Nanobody replacements against a Flavobacteriaceae acyl carrier protein

The starting design is a nanobody (VHH) that sits against helices and loops of an acyl carrier protein from Flavobacteriaceae, mainly through its CDR3 loop. All structures and binding effects here are computed, not measured, and may be mistaken.

Target: METEERYQKLKEIIKIYLPEDVSILEVTNESHFINELNINSANLVDIVLDVEDAFDITLENEDMDQMLTVNDALQIIQNKLDAK

Starting design: DVQLVESGGGLVQAGGSLRLSCAASGFTSDDYEDYWGRQAPGKGREWVSGISPDGTDTAYASSVKGRFTISRDNAKNTLYLQMNNLKPEDTALYYCVKFGLIPYGDTDYLRMSLYWGQGTQVTVSS

Here is the predicted structure of the unmutated complex.
């Protein structure tokens, strides 16, 4: 899967769960999921499940330890796709 | 040493009931939100139900609302799912999830802490 395609798929998922006061236009590769995007915990679980479904991958707690920003998520997704 | 162990699955006739348990160990806090998820054959993981850390707020997927009841017993570190009026489409591997926000190292940043159990199989025959 191409880098741009992964990015657009991830942004479409994030857009669903952004708080009303955060625009998808404010989201960058450097955006921090929790500290900058203010996504609540229930929606974060939904994002993880939607990512697993969209990319047909499984995310583990070890992946979460390293997933702070959008770019971290993109790299983790690529690593999981490569390991398939 | 964190562990989640589901139990209570099995084979049941349509219309029947099962009660699933998820025993948690190695968690140092009760501040986790708990969820039940499921994975039907040939499908991705699906959210089923969630419960707040103190047990006061619950939520359900529309496909199970009115039939399933989530609960937790923090003194026993155990999560439950009471499943009534089971249907063949409820056939899946059911797993518990703990989700929390915890400090990232010595920083002011938070990270996600998300644990899945291995699952317990529920099979509903027609």
């Amino acid at each position: 899967m191409e880098t741009e395609e992964r990015y657009q798929k991830l942004k479409e998922i994030i857009k669903i769960y952004l708080p009303e006061d955060v625009s998808i236009l404010e989201v960058t590769n450097e955006s921090h999921f929790i500290n900058e995007l203010n996504i609540n915990s229930a929606n974060l679980v939904d994002i993880v499940l939607d990512v697993e479904d969209a990319f047909d991958i499984t995310l583990e707690n070890e992946d979460m330890d390293q997933m702070l920003t959008v770019n971290d998520a993109l790299q983790i997704i690529q690593n999981k796709l490569d390991a398939k | 040493d964190v562990q989640l162990v589901e139990s209570g699955g099995g084979l049941v006739q349509a219309g029947g009931s099962l009660r699933l348990s998820c025993a948690a160990s190695g968690f140092t806090s009760d501040d986790y939100e708990d969820y039940w998820g499921r994975q039907a054959p040939g499908k991705g993981r699906e959210w089923v139900s969630g419960i707040s850390p103190d047990g006061t707020d619950t939520a359900y997927a529309s496909s199970v609302k009115g039939r399933f009841t989530i609960s937790r017993d923090n003194a026993k570190n155990t999560l439950y799912l009471q499943m009534n009026n089971l249907k063949p489409e409820d056939t899946a591997l059911y797993y518990c999830v703990k989700f929390g926000l915890i400090p990232y190292g010595d920083t002011d940043y938070l990270r996600m802490s998300l644990y899945w159990g291995q699952g317990t199989q529920v099979t509903v025959s027609s």

Numbering is sequential along each chain, not by an antibody scheme. Binder Tyr35, Phe99, Met112, Leu114 and Trp116 cover a hydrophobic target surface of Leu44, Val45, Val48, Met64 and Met67. Binder Leu101, Tyr109 and Leu110 meet the target loop carrying His32, Ile34 and Asn35, while binder Arg45 and Arg111 form salt bridges with target Glu52 and Asp65. Each trial makes replacements in the working design, the best binder sequence so far.

Trial 1. What do S113D and Y115H do?

Prediction: Computed binding goes down. Beforehand, Ser113 grazes target Asn61, while Tyr115 packs against it and hydrogen-bonds to it. The variant has no reliable placement, so its contacts are unknown.

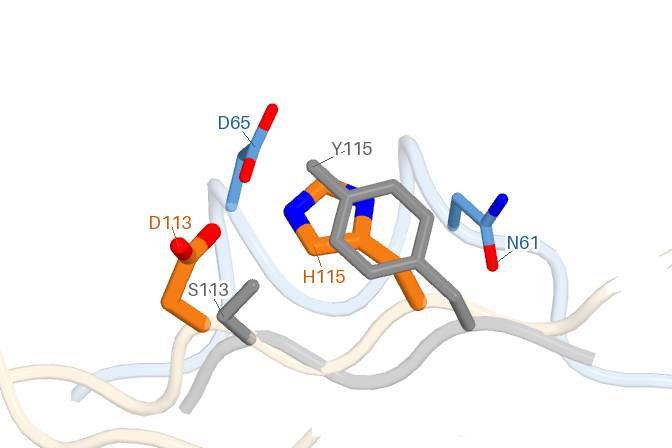
Y115H and S113D near target Asn61 and Asp65, with old side chains gray, new ones orange and target residues blue. Throughout, dashed lines are the polar contacts of just the one model drawn; the text goes by what most predictions agree on, which may be fewer bonds.

Trial 2. How do L101F and S113R fare?

Prediction: The predicted effect is negative. Leu101 rests on target Ile34, and Ser113 lies beside target Asn61. The larger replacements may crowd the interface, but the pose is too uncertain to tell.

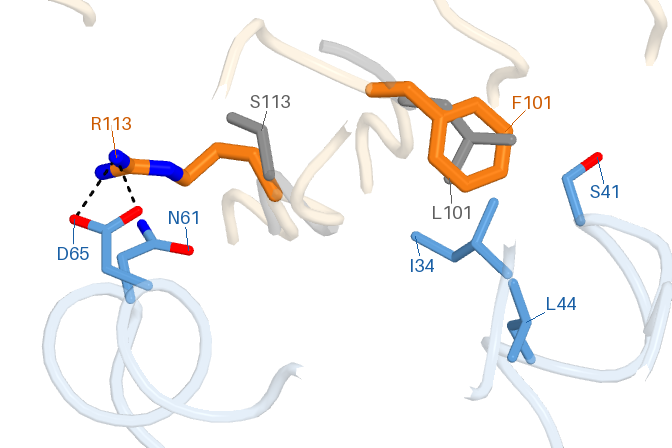
L101F and S113R with target Ile34, Ser41, Leu44, Asn61 and Asp65.

Trial 3. What follows from D34M, L101I and Y115F?

Prediction: Predicted binding is improved, and all three enter the working design. Ile101 keeps target Ile34 and also reaches Ser41 and Leu44, suggesting that its branching fits better. Phe115 loses the hydrogen bond to target Asn61 but still lies against it. Binder position 34 makes no steady contact either way. Elsewhere, binder Arg45 gains a hydrogen bond to the backbone of target Leu59, and target Asn35 gains packing from binder Leu110 and a hydrogen bond with the backbone of binder Asp108. No single replacement can be credited.

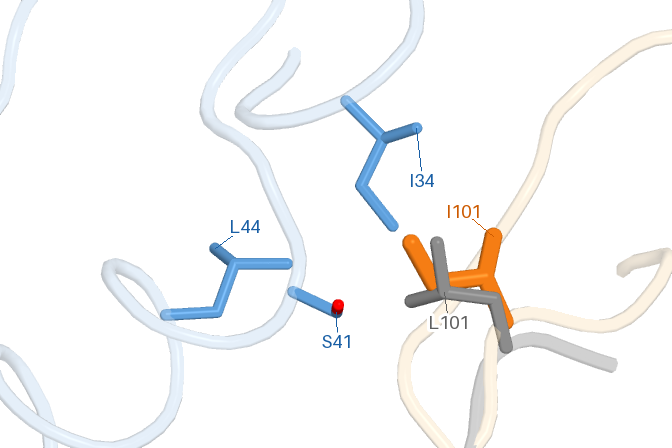
L101I with target Ile34, Ser41 and Leu44.

Trial 4. What is the effect of E33Y and F115Q?

Prediction: The variant is less likely to bind, by the model, and its position is unresolved. It gives up the carboxylate that hydrogen-bonds to target Ser41 and the ring against target Asn61; either could matter.

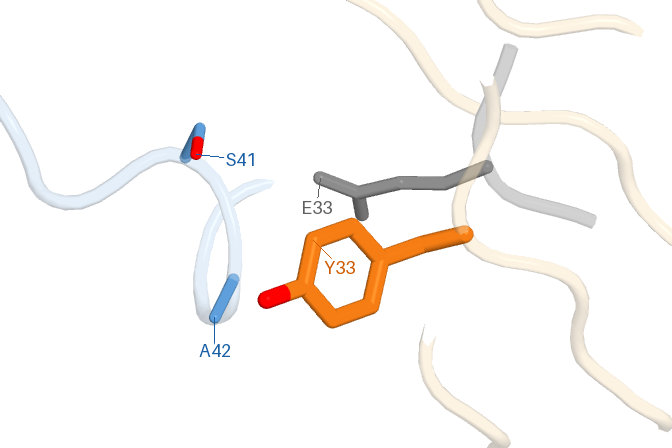
E33Y with target Ser41 and Ala42.

Trial 5. What happens with D30S and R111K?

Prediction: Computed binding goes up, and both are carried forward. Arg111 touches target Asp65 and Leu68, whereas Lys111 keeps only Leu68, losing the salt bridge. Neither Asp30 nor Ser30 has a steady target contact. The contacts do not explain the gain, though shedding a negative charge might suit this acidic target.

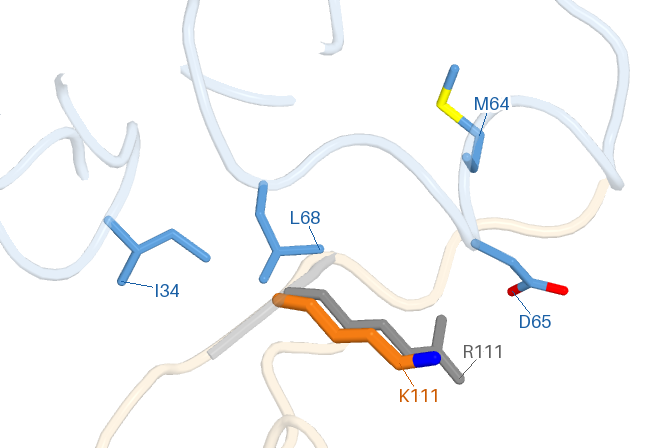
R111K with target Ile34, Met64, Asp65 and Leu68.

Trial 6. How does the design respond to F99M and D108G?

Prediction: The pair is predicted to be beneficial and joins the working design. Met99 covers target Ser41, Leu44 and Val45 as Phe99 does, and Gly108 retains the backbone hydrogen bond to target Asn35. Binder Trp47 loses its packing and hydrogen bond with target Val45. Methionine's flexibility or the removal of another negative charge may help, but the two are not separated.

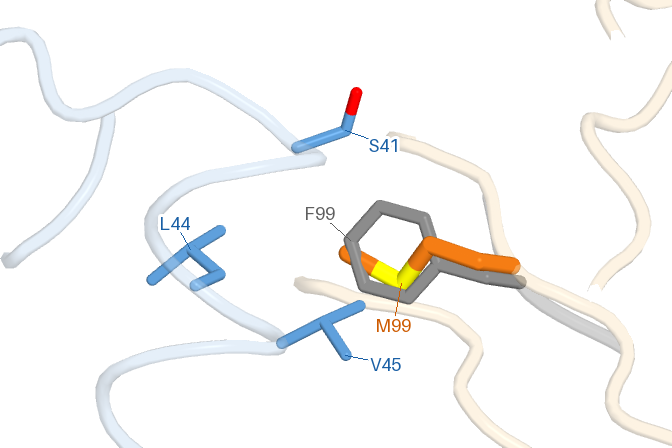
F99M with target Ser41, Leu44 and Val45.

Trial 7. What do M99F and F115Y do?

Prediction: Predicted binding is reduced. Both positions keep their partners, and Tyr115 does not recover its hydrogen bond. Binder Trp47 regains target Val45, but binder Lys111 and Met112 lose target Leu68 and Met64, respectively. The added bulk may shift CDR3.

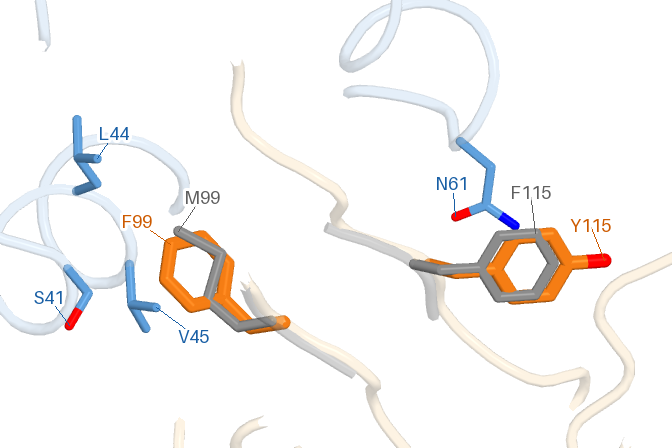
M99F and F115Y with target Ser41, Leu44, Val45 and Asn61.

Trial 8. What comes of Y35M, Y109Q and F115L?

Prediction: The predicted effect is strongly negative. Met35 and Leu115 still meet target Val45 and Asn61, but Gln109 only brushes target His32 and Asn35, where Tyr109 packs. Binder Trp47 also loses target Leu49, and binder Met112 loses target Met67. Removing three aromatic rings plausibly loosens the fit.

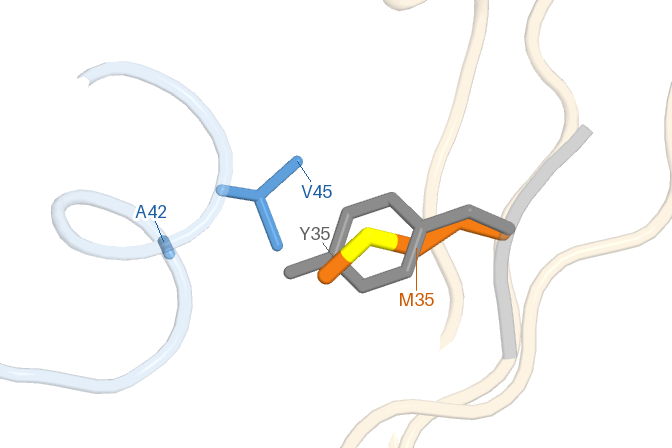
Y35M with target Ala42 and Val45.

Trial 9. How do Y35L and F115N fare?

Prediction: Computed binding goes down sharply. Leu35 keeps target Val45, but Asn115 scarcely reaches target Asn61, perhaps for lack of a broad ring. Binder Met99 trades target Leu44 for Ala42, and binder Met112 loses target Met67.

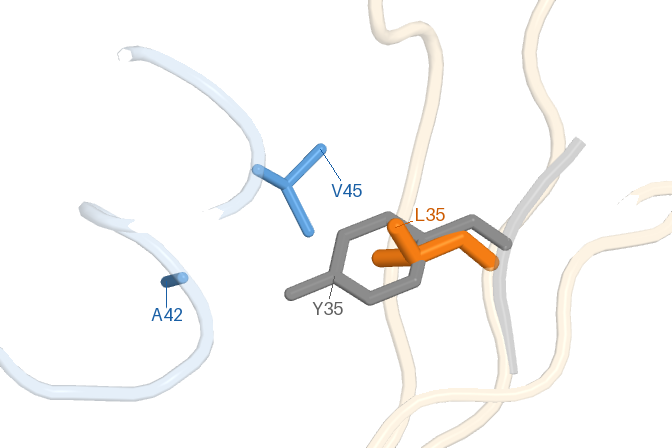
Y35L with target Ala42 and Val45.

Trial 10. What about Y35L, L114G and F115L?

Prediction: The variant is far less likely to bind, by the model, and cannot be placed with confidence. Gly114 has no side chain to cover target Val48 and Met64, and the rings against target Val45 and Asn61 are gone too. Lost hydrophobic packing is a likely cause.

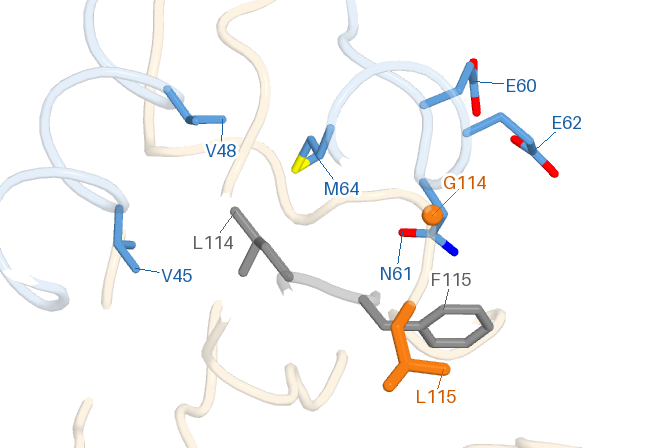
L114G and F115L, overlaid on the working design's pose, with target Val45, Val48, Asn61 and Met64.

Trial 11. What follows from I101G, Y109R and F115R?

Prediction: Predicted binding is greatly reduced. Glycine removes the side chain touching target Ile34 and Ser41, and arginines replace the rings on target His32, Asn35 and Asn61. No dependable pose emerges, but positive charge seems no substitute for packing, even on an acidic target.

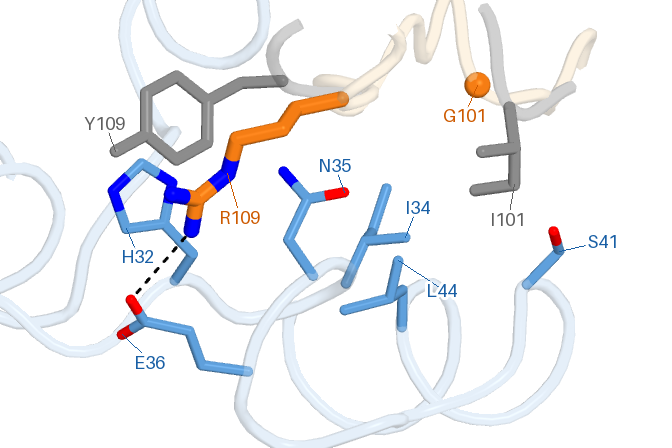
Y109R and I101G with target His32, Ile34, Asn35 and Ser41.

Trial 12. What is the effect of Y35H and Y104R?

Prediction: The pair is predicted to be highly deleterious. The tyrosines lie on target Val45 and Leu68, nonpolar partners that probably suit histidine and arginine less well. The new contacts cannot be read reliably.

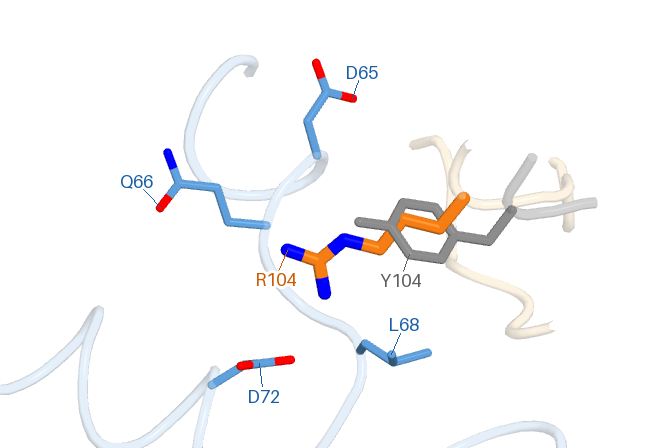
Y104R with target Asp65, Gln66, Leu68 and Asp72.

Trial 13. What happens with S29F, M99F and F115Y?

Prediction: Computed binding goes down steeply. Positions 99 and 115 keep their target partners, and position 29 has no steady one before or after. Only S29F distinguishes this from the milder loss in trial 7, so it appears to add a cost. The contacts do not show why; an effect on CDR1 shape is possible.

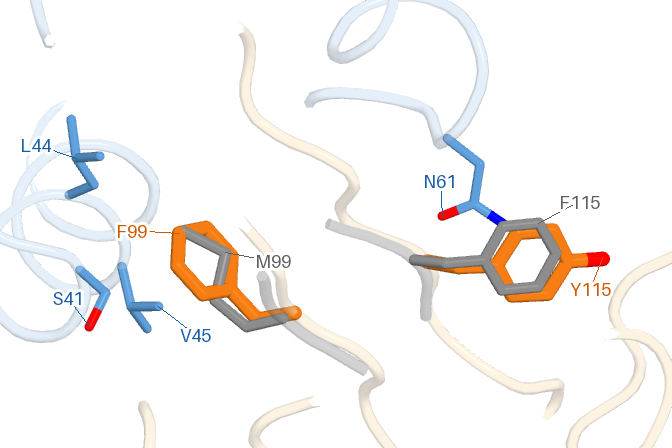
M99F and F115Y with target Ser41, Leu44, Val45 and Asn61.

Trial 14. How does the design respond to L114F and F115Y?

Prediction: By the model, it is much less likely to bind. Phe114 keeps target Val48 and Met64 and adds Val45, while Tyr115 stays on target Asn61. These contacts leave the loss unexplained, and touching more residues need not mean fitting better.

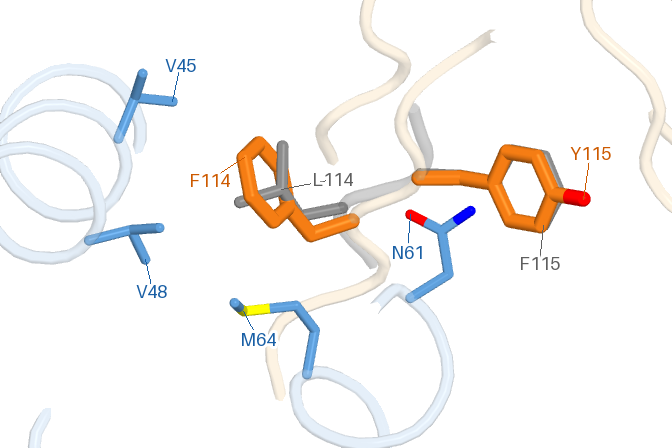
L114F and F115Y with target Val45, Val48, Asn61 and Met64.

Trial 15. What do Y104N, L110I and F115S do?

Prediction: The predicted effect is large and negative, with the pose in doubt. Small polar groups replace the rings on target Leu68 and Asn61, probably covering less surface. Isoleucine also shifts the branch point where Leu110 meets target Ile34.

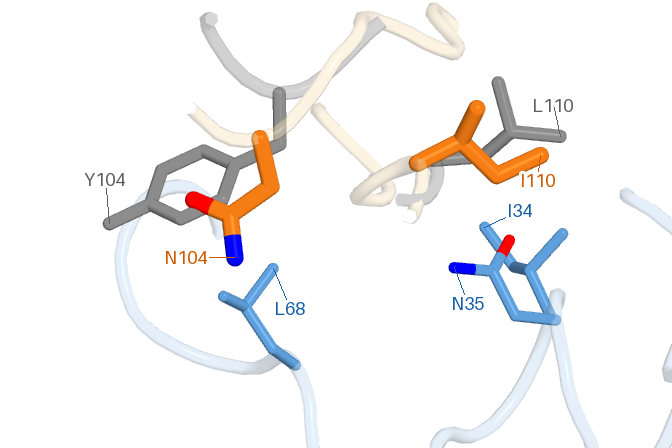
L110I and Y104N with target Ile34, Asn35 and Leu68.

Trial 16. What comes of Y35P and Y109L?

Prediction: Predicted binding is much reduced. Pro35 hardly meets target Val45, and Leu109 keeps target Asn35 but loses His32. Binder Glu33 and Met99 lose target Ser41, and binder Trp47 loses target Leu49. New contacts from binder Met99, Lys111 and Met112 to target Ala42, the Asp65 backbone and Phe33, respectively, do not compensate. Proline may distort the backbone near binder Glu33.

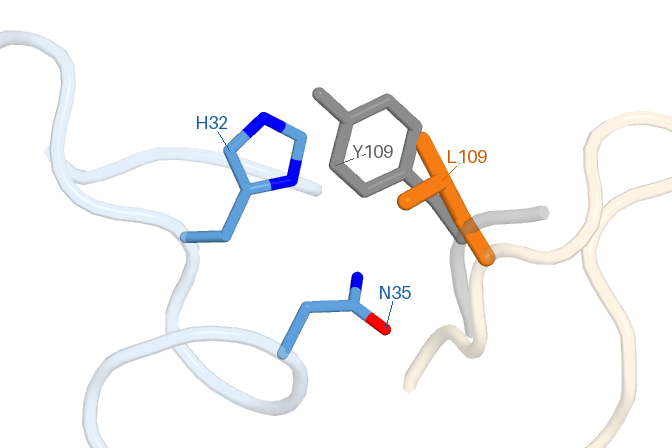
Y109L with target His32 and Asn35.

Trial 17. How do G108V, Y109I and L110I fare?

Prediction: The set is predicted to be strongly deleterious. In the working design, this stretch lies along target His32, Ile34 and Asn35, hydrogen-bonding to Asn35 through its backbone. Consecutive beta-branched residues may disfavor that shape, though there is no trustworthy pose to check.

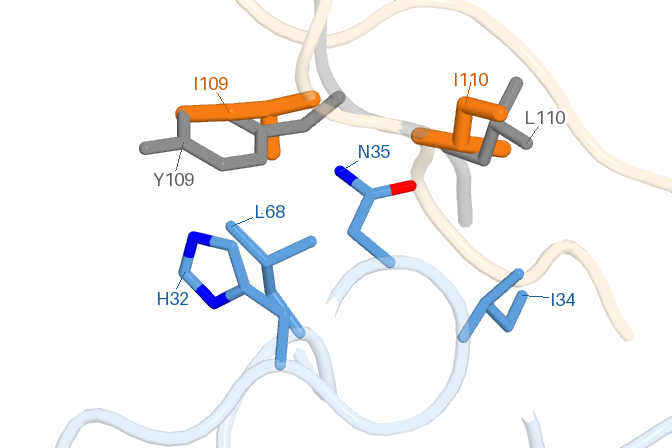
L110I and Y109I with target His32, Ile34, Asn35 and Leu68.

The best design overall is the working design from trial 6, carrying D30S, D34M, F99M, L101I, D108G, R111K and Y115F. Its predicted binding is greatly improved over the start, and its interface is modelled with confidence.

Final design: DVQLVESGGGLVQAGGSLRLSCAASGFTSSDYEMYWGRQAPGKGREWVSGISPDGTDTAYASSVKGRFTISRDNAKNTLYLQMNNLKPEDTALYYCVKMGIIPYGDTGYLKMSLFWGQGTQVTVSS

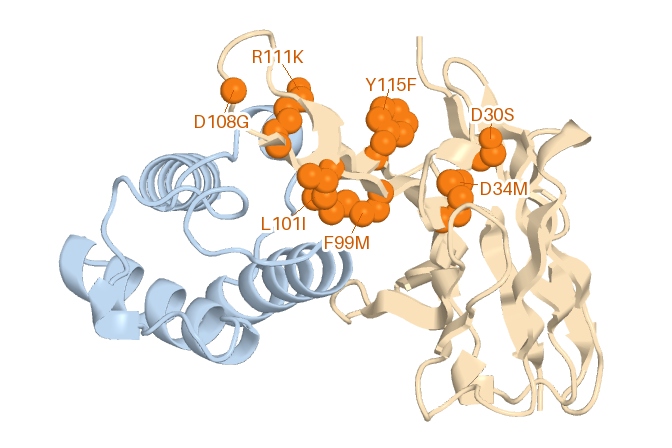
The final complex, with the target pale blue, the binder pale orange and side chains that differ from the start as orange spheres.

The predictions favor hydrophobic cover of the target's helices: binder Tyr35 on target Val45, Met99 on target Ser41, Leu44 and Val45, Met112 and Leu114 around target Val48 and Met64, and Phe115 on target Asn61. At the target's loops, they favor aliphatic binder Ile101 and Leu110 on target Ile34, aromatic Tyr109 on target His32 and Asn35, and Tyr104 and Lys111 on target Leu68. The binder backbone at 108 and 110 hydrogen-bonds to target Asn35. Binder Glu33 and Arg45 add polar links to target Ser41 and Glu52, and binder Trp47 and Trp116 cover target Leu49.

Every predicted improvement also removes a binder aspartate, which suggests limiting negative charge. The predictions disfavor variants that strip the rings from 35, 104, 109 or 115, put glycine at 101 or 114, or put phenylalanine at 29, 101 or 114. Because the replacements come in groups, these preferences are firmer for the combinations than for any one position.